# Designing a minibinder for a DUF4168 protein

The target is a DUF4168 domain-containing protein from Nostocales.

Target sequence: MFKQLLTGSCIFLFLLVGNLSVQAQPKPVSPSSSPQSQPPASNTPTNTQVSSEELQKFARTIKQLIGIEQNANQEMSQTITKSGLSQQRFMEIYKSQKTPSAQPTQAVSSQEKQQFEKAFTNLRQIQQQAETKMKQVLQTEGLQPERFNQIEAAVRQDPALQKKVREMIKG

Starting binder sequence: QKKFNKFLFLFIMAYEAGDDEFEEEIEELAEEAEDEDDLNWNDEEFEIALKRSRLMITFLIKKN

Co-folded model of the target and the binder:
């Protein structure tokens, strides 16, 4: 369903750089390269260097996101319990809707369908409320979602950053 | 059983996104998560928390 639309912009940038290399001339390349020799990477959002301040924002964000998730999970679990369905039966019905070949152990009654649909509607409401809280955390910390993922990728690749983040979360 | 409760939110997000690969990744995370530590994260729990946070943020980006 999801298509890779509008991915051509990256290709366009590479073509522009290629056009400059057509100048096999002895001198003009150096002036054109020199004035634009300031690293474009220093201005691009793909910069993976992370300041101590950003790392603290990242650590505080993780702590808050996990807390919001845990609270949402507790509310969702309580919603399933109040539905009249056991957790096992709820999951059985859920899987049967997700995967056509996953048949439930017993046919789903009209009452169970009503219980499931009501509970599932409430689960989606809990999920949307938690998403709103997560967006608010990012806004409060001043950390865009795309930047969060860039920092996460840098931390995943660097054991020293991992150690720092763990210490910040514990503190 | 208790592990499933810790991942309900992620499962519902993956369902809304219609992304079977993310749901499979969440199931792998649920199988790996044995501990119920509240405040002390060892190396394994920290990596799981990073993955959970990445998934949540990625879903937020996709829903824009």
């Amino acid at each position: 369903m999801f298509k890779q639309l509008l991915t051509g912009s990256c290709i366009f940038l590479f073509l522009l750089v290629g056009n400059l290399s057509v100048q096999a001339q002895p001198k003009p390349v150096s002036p054109s390269s020199s004035p634009q020799s300031q690293p474009p990477a220093s201005n691009t959002p793909t910069n993976t260097q992370v300041s101590s301040e950003e790392l603290q924002k990242f650590a505080r964000t993780i702590k808050q996101l996990i807390g919001i998730e845990q609270n949402a999970n507790q509310e969702m679990s309580q919603t399933i319990t109040k539905s009249g369905l056991s957790q096992q039966r709820f999951m059985e019905i859920y899987k049967s809707q997700k995967t056509p070949s996953a048949q439930p152990t017993q046919a789903v009654s009209s009452q169970e369908k009503q219980q499931f649909e009501k509970a599932f509607t409430n689960l989606r409401q809990i999920q949307q409320q938690a998403e709103t809280k997560m967006k608010q955390v990012l806004q409060t910390e001043g950390l865009q979602p795309e930047r969060f993922n860039q920092i996460e990728a840098a931390v995943r690749q660097d054991p020293a950053l991992q150690k720092k983040v763990r210490e910040m979360i514990k503190g | 059983q208790k592990k499933f409760n810790k991942f309900l939110f992620l499962f519902i997000m993956a369902y809304e996104a219609g992304d079977d690969e993310f749901e499979e990744e969440i199931e792998e995370l649920a199988e790996e998560a044995e501990d119920e530590d509240d405040l002390n994260w060892n190396d394994e729990e920290f990596e799981i928390a990073l993955k959970r946070s990445r998934l949540m943020i990625t879903f937020l980006i996709k829903k824009n």

All structures and effects described here come from computational prediction of the interface, not from measurement.

## The first and third helices

Trial 1 makes L8→I in the binder's first helix and is predicted to be neutral. The reference, meaning the best design so far, remains the starting sequence. Isoleucine loses leucine's contact with target I80 but still lies against M76 and S77 and keeps the backbone hydrogen bond to N73. Either hydrophobic shape seems to suit this patch.

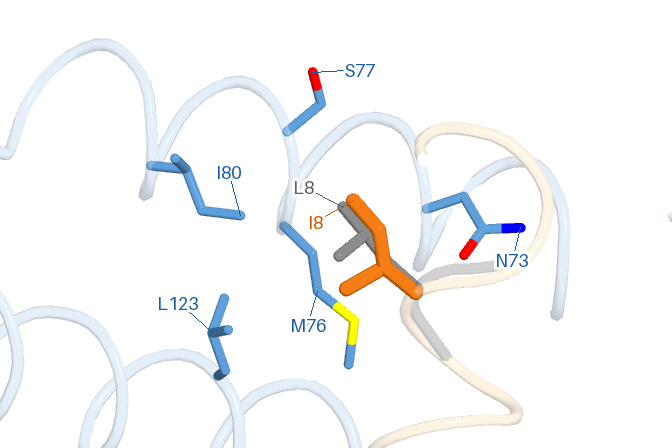
L8→I, with the old side chain in gray, the new one in orange, and target N73, M76, S77, I80 and L123 in blue. Throughout, dashed lines are the polar contacts of just the one model drawn; some don't hold up in repeat predictions, and the text doesn't count them.

Trial 2 combines K6→R and Y15→T in the same helix. The pair is predicted to boost binding, and both mutations enter the reference. Position 6 keeps its backbone hydrogen bond to target N73. The smaller T15 gives up target F120, stays against Y94 and K98, and adds a hydrogen bond to Y94. Farther away, binder R54 gains a salt bridge with target E152. Neither mutation can be credited separately.

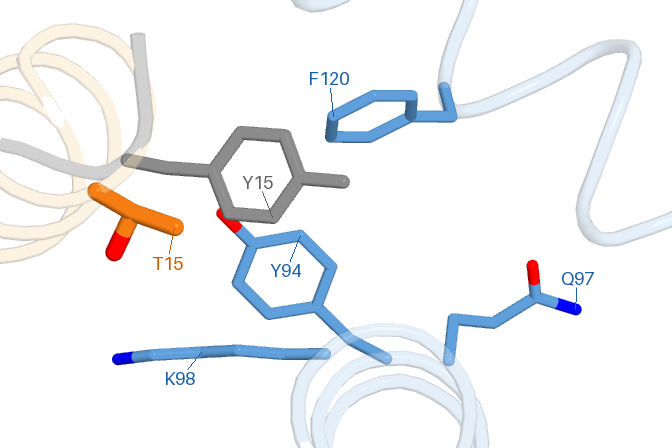
Y15→T beside target Y94, Q97, K98 and F120.

In trial 3, the third-helix mutations F46→L, R52→N and I61→V are together predicted to diminish binding. F46 spans target Q162, V165, R166 and I169, whereas leucine reaches only Q162. N52 trades a salt bridge with target E69 for a hydrogen bond and loses I66, while V61 keeps target P145 but loses E146. Every side chain shrinks, so the cost may reflect thinner contact along the whole helix.

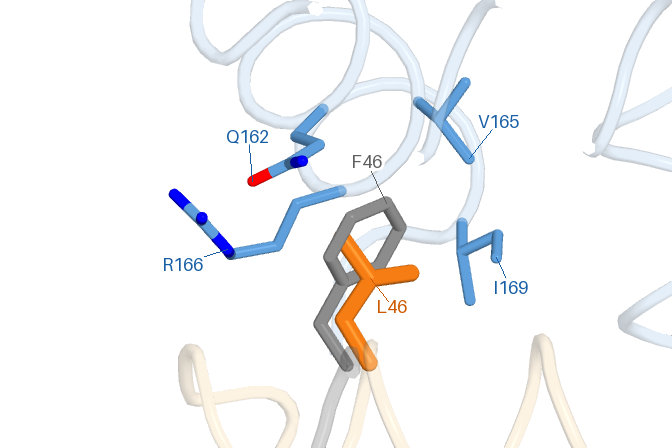
F46→L with target Q162, V165, R166 and I169.

## Polar positions around the interface

Trial 4, N42→D in the loop before the binder's third helix, is predicted to leave binding unchanged. Asparagine only grazes target R166, and aspartate makes no lasting contact. Placing a negative charge near an arginine does not guarantee a salt bridge.

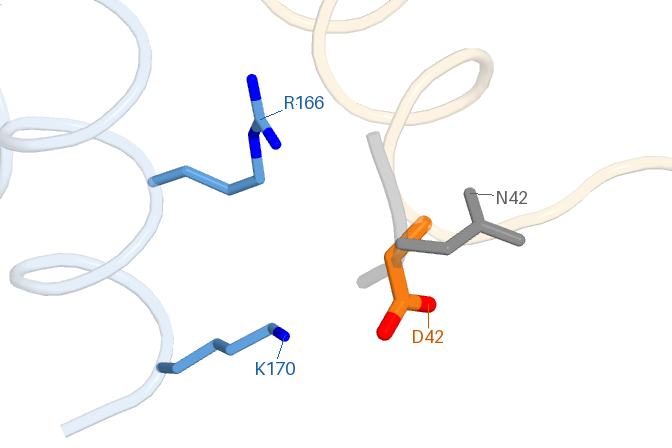
N42→D near target R166 and K170.

For R54→N in the third helix, trial 5, the prediction is also neutral. Binder R54 forms a salt bridge with target E152 but sits close to the positive R156. Asparagine removes both the attraction and the repulsion, still touches E152, and hydrogen bonds to target N149. These effects plausibly cancel.

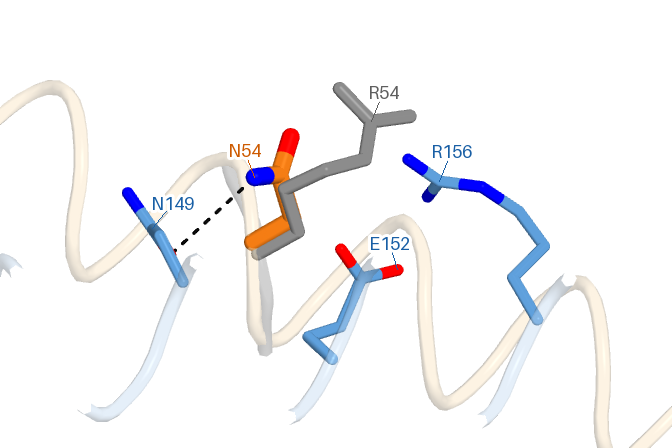
R54→N among target N149, E152 and R156.

Trial 6 changes the binder's N-terminus with Q1→N and has no predicted effect on binding. Glutamine merely brushes target Q87, and the shorter asparagine finds no steady partner, so there is probably little to lose.

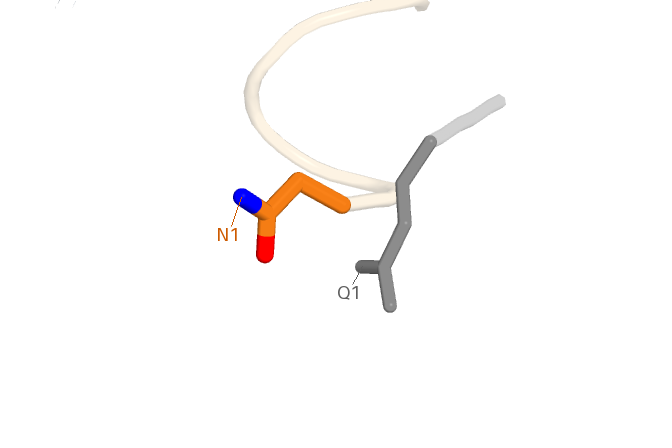
Q1→N, with no target residue close enough to be drawn.

## The helix faces that meet the target

Trial 7 places one mutation in each helix, I12→M, D20→Y and L50→N, and is predicted to be deleterious. M12 keeps target M76 and Y94 and also reaches F120 and L123. Y20 skims target K98, where aspartate has no steady contact. N50 loses leucine's contact with target F58, and the salt bridge from binder E16 to target R124 disappears. A polar amide is a poor partner for a phenyl ring, which makes L50→N a plausible cause, though it is not tested alone.

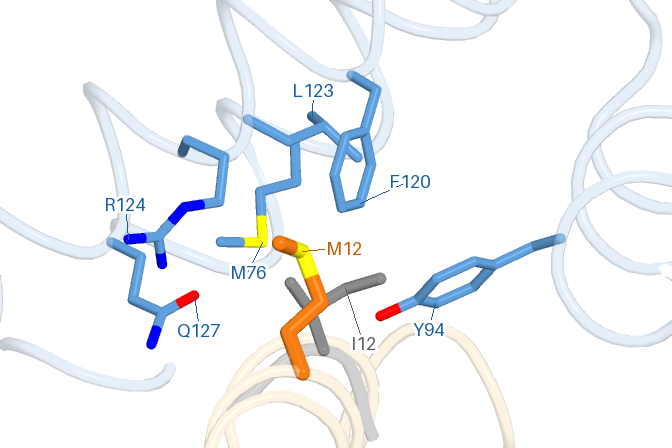
I12→M with target M76, Y94, F120, L123, R124 and Q127.

Trial 8 pairs N5→M and K63→S, at opposite ends of the binder sequence, with a neutral predicted outcome. M5 exchanges hydrogen bonds to target N73, S77 and Q87 for packing against I80 and Q87. Serine, short and uncharged, loses the salt bridge to target E131. Either the new packing compensates or these polar interactions contribute little.

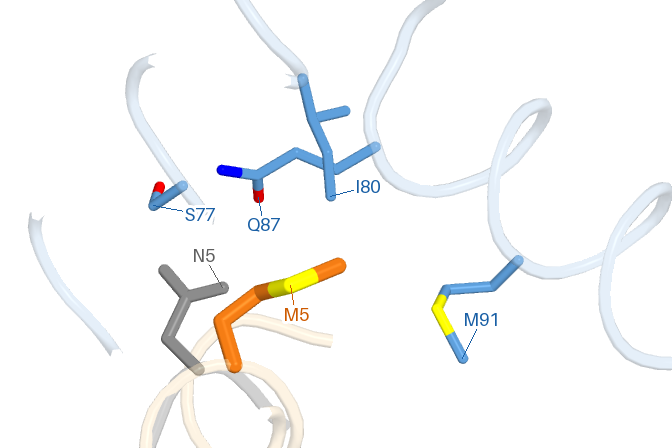
N5→M next to target S77, I80, Q87 and M91.

Binding is again predicted to hold steady in trial 9, which puts S53→V, L60→R and I61→M in the third helix. Valine keeps target F148 and adds the hydrophobic I62 and I66. Meanwhile R60 retains target K135 but loses E131, despite their complementary charges, and M61 loses target E146 and nearly leaves P145. A gain in the middle of the helix may offset losses near its end.

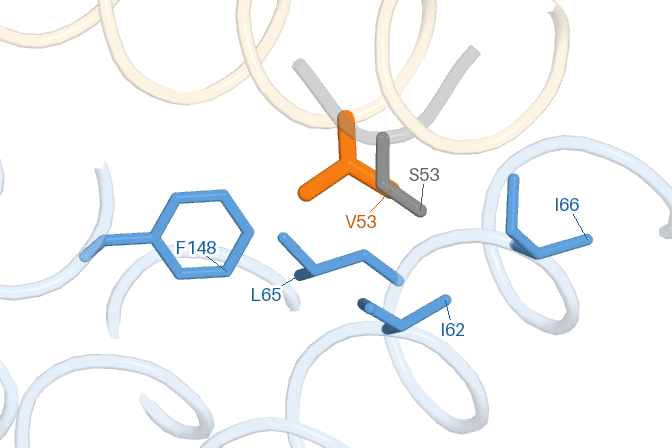
S53→V facing target I62, L65, I66 and F148.

Trial 10 introduces T15→Y in the first helix with D43→K and K63→R in the third. The set is predicted to be beneficial and becomes part of the reference. The restored tyrosine regains target F120 and gives up Y94, and binder I12 also returns to F120. R63 preserves the salt bridge with target E131, whereas K43 loses the one aspartate makes with target R166.

Better packing around F120 could explain the gain, but trial 2 improves while losing those same contacts, so the cause is unclear. The salt bridge at binder position 43 at least appears dispensable.

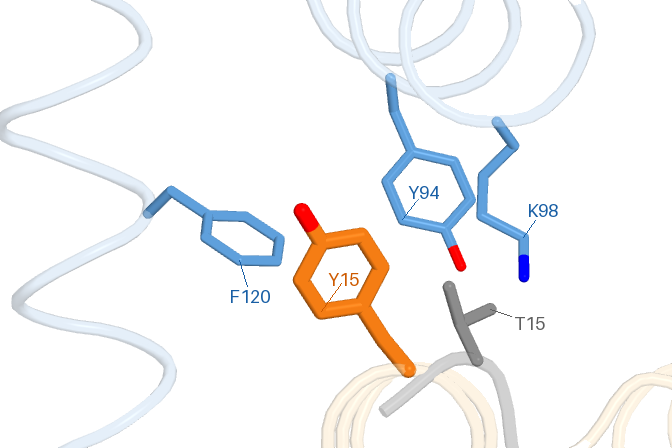
T15→Y beside target Y94, K98 and F120.

## The loop and the end of the first helix

Trial 11 combines Y15→L in the first helix with W41→I in the loop and is predicted to diminish binding. Tryptophan's broad ring system lies against target I62, K63, I66, I169 and K170, and a backbone hydrogen bond links the residue to R166. Isoleucine keeps only a faint contact with I169. Position 15 shifts from target K98 and F120 to Y94 and K95. Losing the tryptophan looks like the larger disruption, although both mutations may contribute.

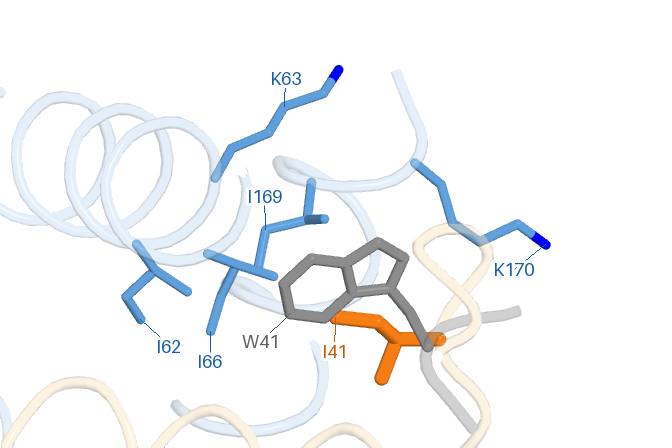
W41→I with target I62, K63, I66, I169 and K170.

Trial 12 makes A17→L in the first helix. This single mutation is predicted to boost binding and is carried forward. Neither side chain has a steady contact with the target, so direct contacts do not explain the result. Elsewhere, binder M13 gains target M134, binder Y15 exchanges target K98 for R124, and binder F59 gains target Q127. The larger leucine may adjust how the binder's own helices sit together.

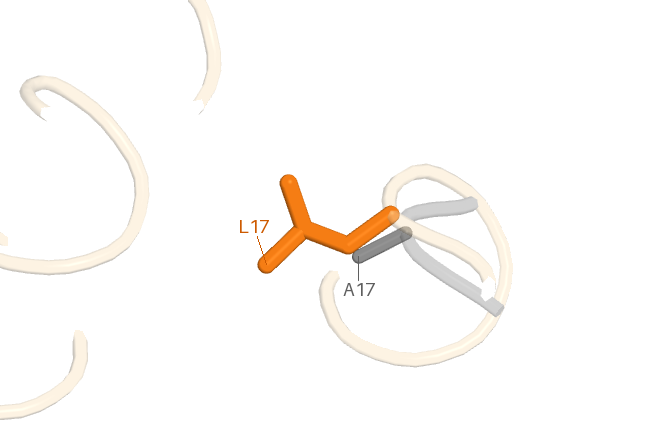
A17→L, with no target residue near enough to be shown.

The loop mutation L39→Y, trial 13, is predicted to be neutral. Leucine hardly reaches target Q70, while tyrosine rests against it and forms a hydrogen bond. Such a bond may bring little net benefit because both partners could otherwise bond to water.

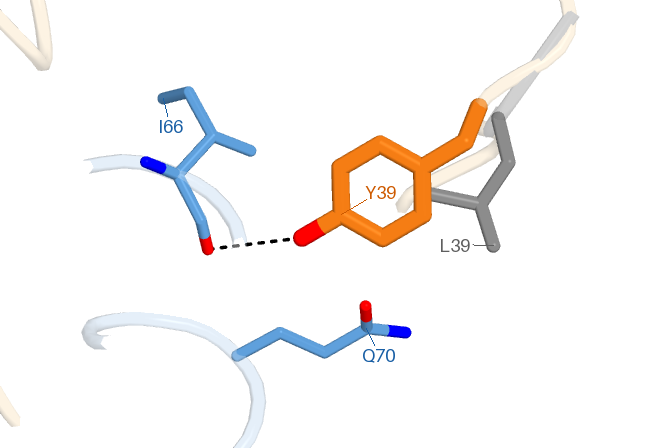
L39→Y near target I66 and Q70.

In trial 14, D37→T in the loop and K43→W at the start of the third helix are predicted to be strongly deleterious. T37 loses aspartate's hydrogen bond to target Q70. W43 makes fuller contact with target R166 than lysine does, but the nearby binder W41 comes away from target I62 and I66. The mutations may displace the loop, costing much more than the new contact supplies.

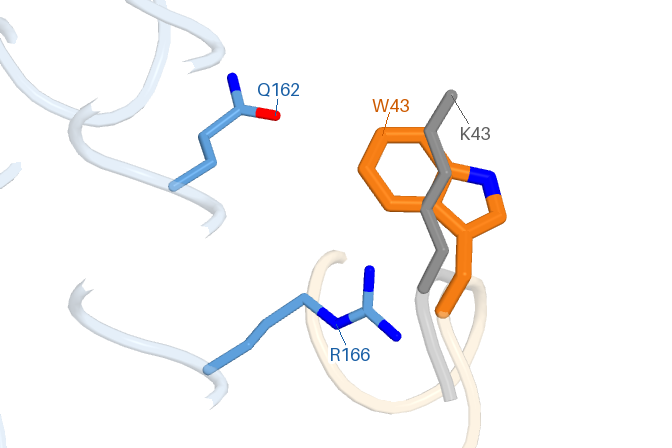
K43→W alongside target Q162 and R166.

## The helices around target E131 and M134

Trial 15 makes D20→E in the second helix with S53→A and F59→Y in the third, and predicted binding stays about the same. Position 20 loses only a marginal contact with target K98, and alanine meets target F148 as serine does. Y59, with its added hydroxyl, hydrogen bonds to target Q127 and E131. However, binder I12 and Y15 both lose target F120, which may offset that gain.

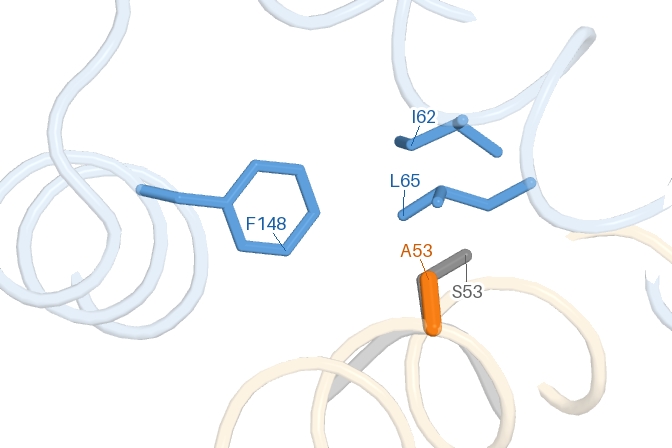
S53→A with target I62, L65 and F148, the old binder laid onto the new pose.

Trial 16 brings together F9→L in the first helix and F46→Y and A49→V in the third. The combination is predicted to diminish binding. L9 keeps most of phenylalanine's neighbors but no longer reaches target M134. Y46 loses target I169, while V49 stays on target I66. As in trial 14, binder D37 loses target Q70 and binder W41 loses target I62 and I66. Added bulk at positions 46 and 49 may crowd the loop, although the smaller side chain at position 9 could also matter.

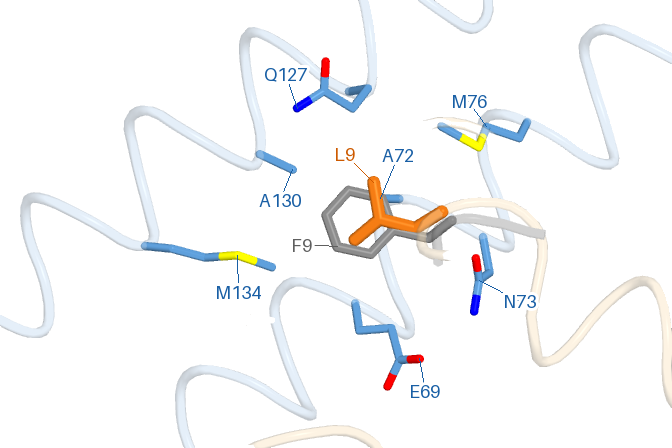
F9→L among target E69, A72, N73, M76, Q127, A130 and M134.

Trial 17 makes two reversions, R6→K and K43→D, and adds L60→I in the third helix. Together they are predicted to diminish binding sharply. K6 keeps the backbone hydrogen bond to target N73, and D43 recovers its salt bridge with target R166. I60 holds target M134 and K135 but loses E131. Binder M13, D37 and W41 also lose target M134, Q70 and K170, respectively. Isoleucine's branching near the backbone may fit this helix less well, but the contacts do not clearly account for so large a drop.

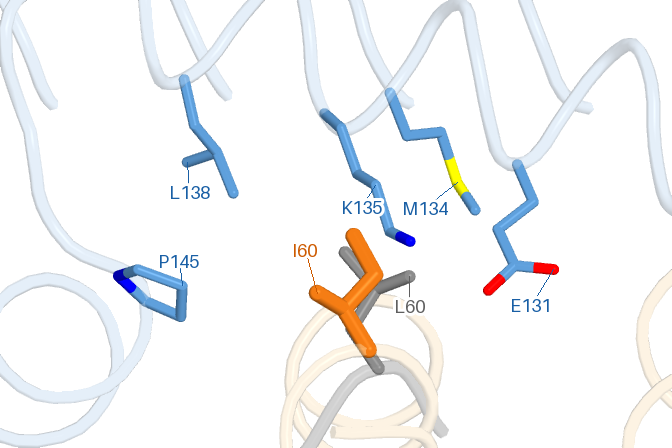
L60→I with target E131, M134, K135, L138 and P145.

## The interface as a whole

The best design is the reference established in trial 12, which is predicted to bind far better than the start. It carries K6→R, A17→L, D43→K and K63→R, with position 15 back at its original tyrosine.

Final binder sequence: QKKFNRFLFLFIMAYELGDDEFEEEIEELAEEAEDEDDLNWNKEEFEIALKRSRLMITFLIKRN

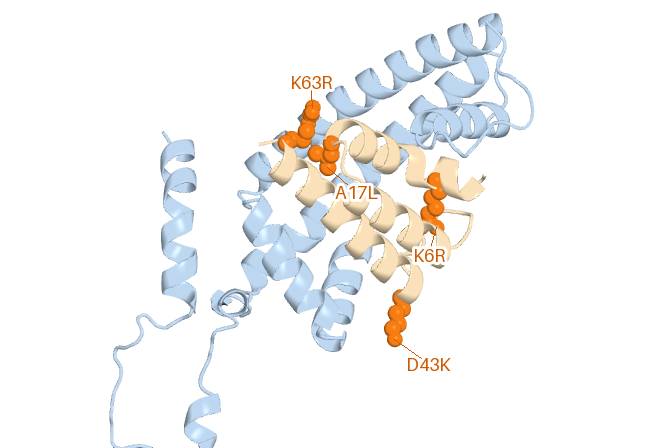
The final complex, with the target in pale blue, the binder in pale orange, and the side chains that differ from the start as orange spheres.

The predictions favor large hydrophobic side chains in three parts of the binder. In the first helix, F9, I12, M13 and Y15 cover the target surface around M76, F120 and M134. In the loop, W41 bridges target I62, I66 and I169. In the third helix, F46 meets target V165 and I169, L50 meets F58, and M56, I57 and L60 extend the packing over target L65, M134 and L138. Support for individual positions comes from modelled contacts and combined mutations, so it remains tentative.

Around this core, the favored design pairs binder E16 and E23 with target R124 and K98, and binder R52, R54 and R63 with target E69, E152 and E131. Binder D37 also hydrogen bonds to target Q70. The predictions prefer leucine to alanine at binder position 17, even without direct contact, and favor the combinations that introduce R6 and K43. Binder positions 1, 8, 39, 42 and 54 each tolerate the single mutation tried.

The predictions argue against combinations that shrink the aromatic side chains at binder positions 9, 41 or 46, make position 50 polar, or pull W41 away from both I62 and I66 on the target. They favor preserving this hydrophobic fit over adding an isolated hydrogen bond or salt bridge.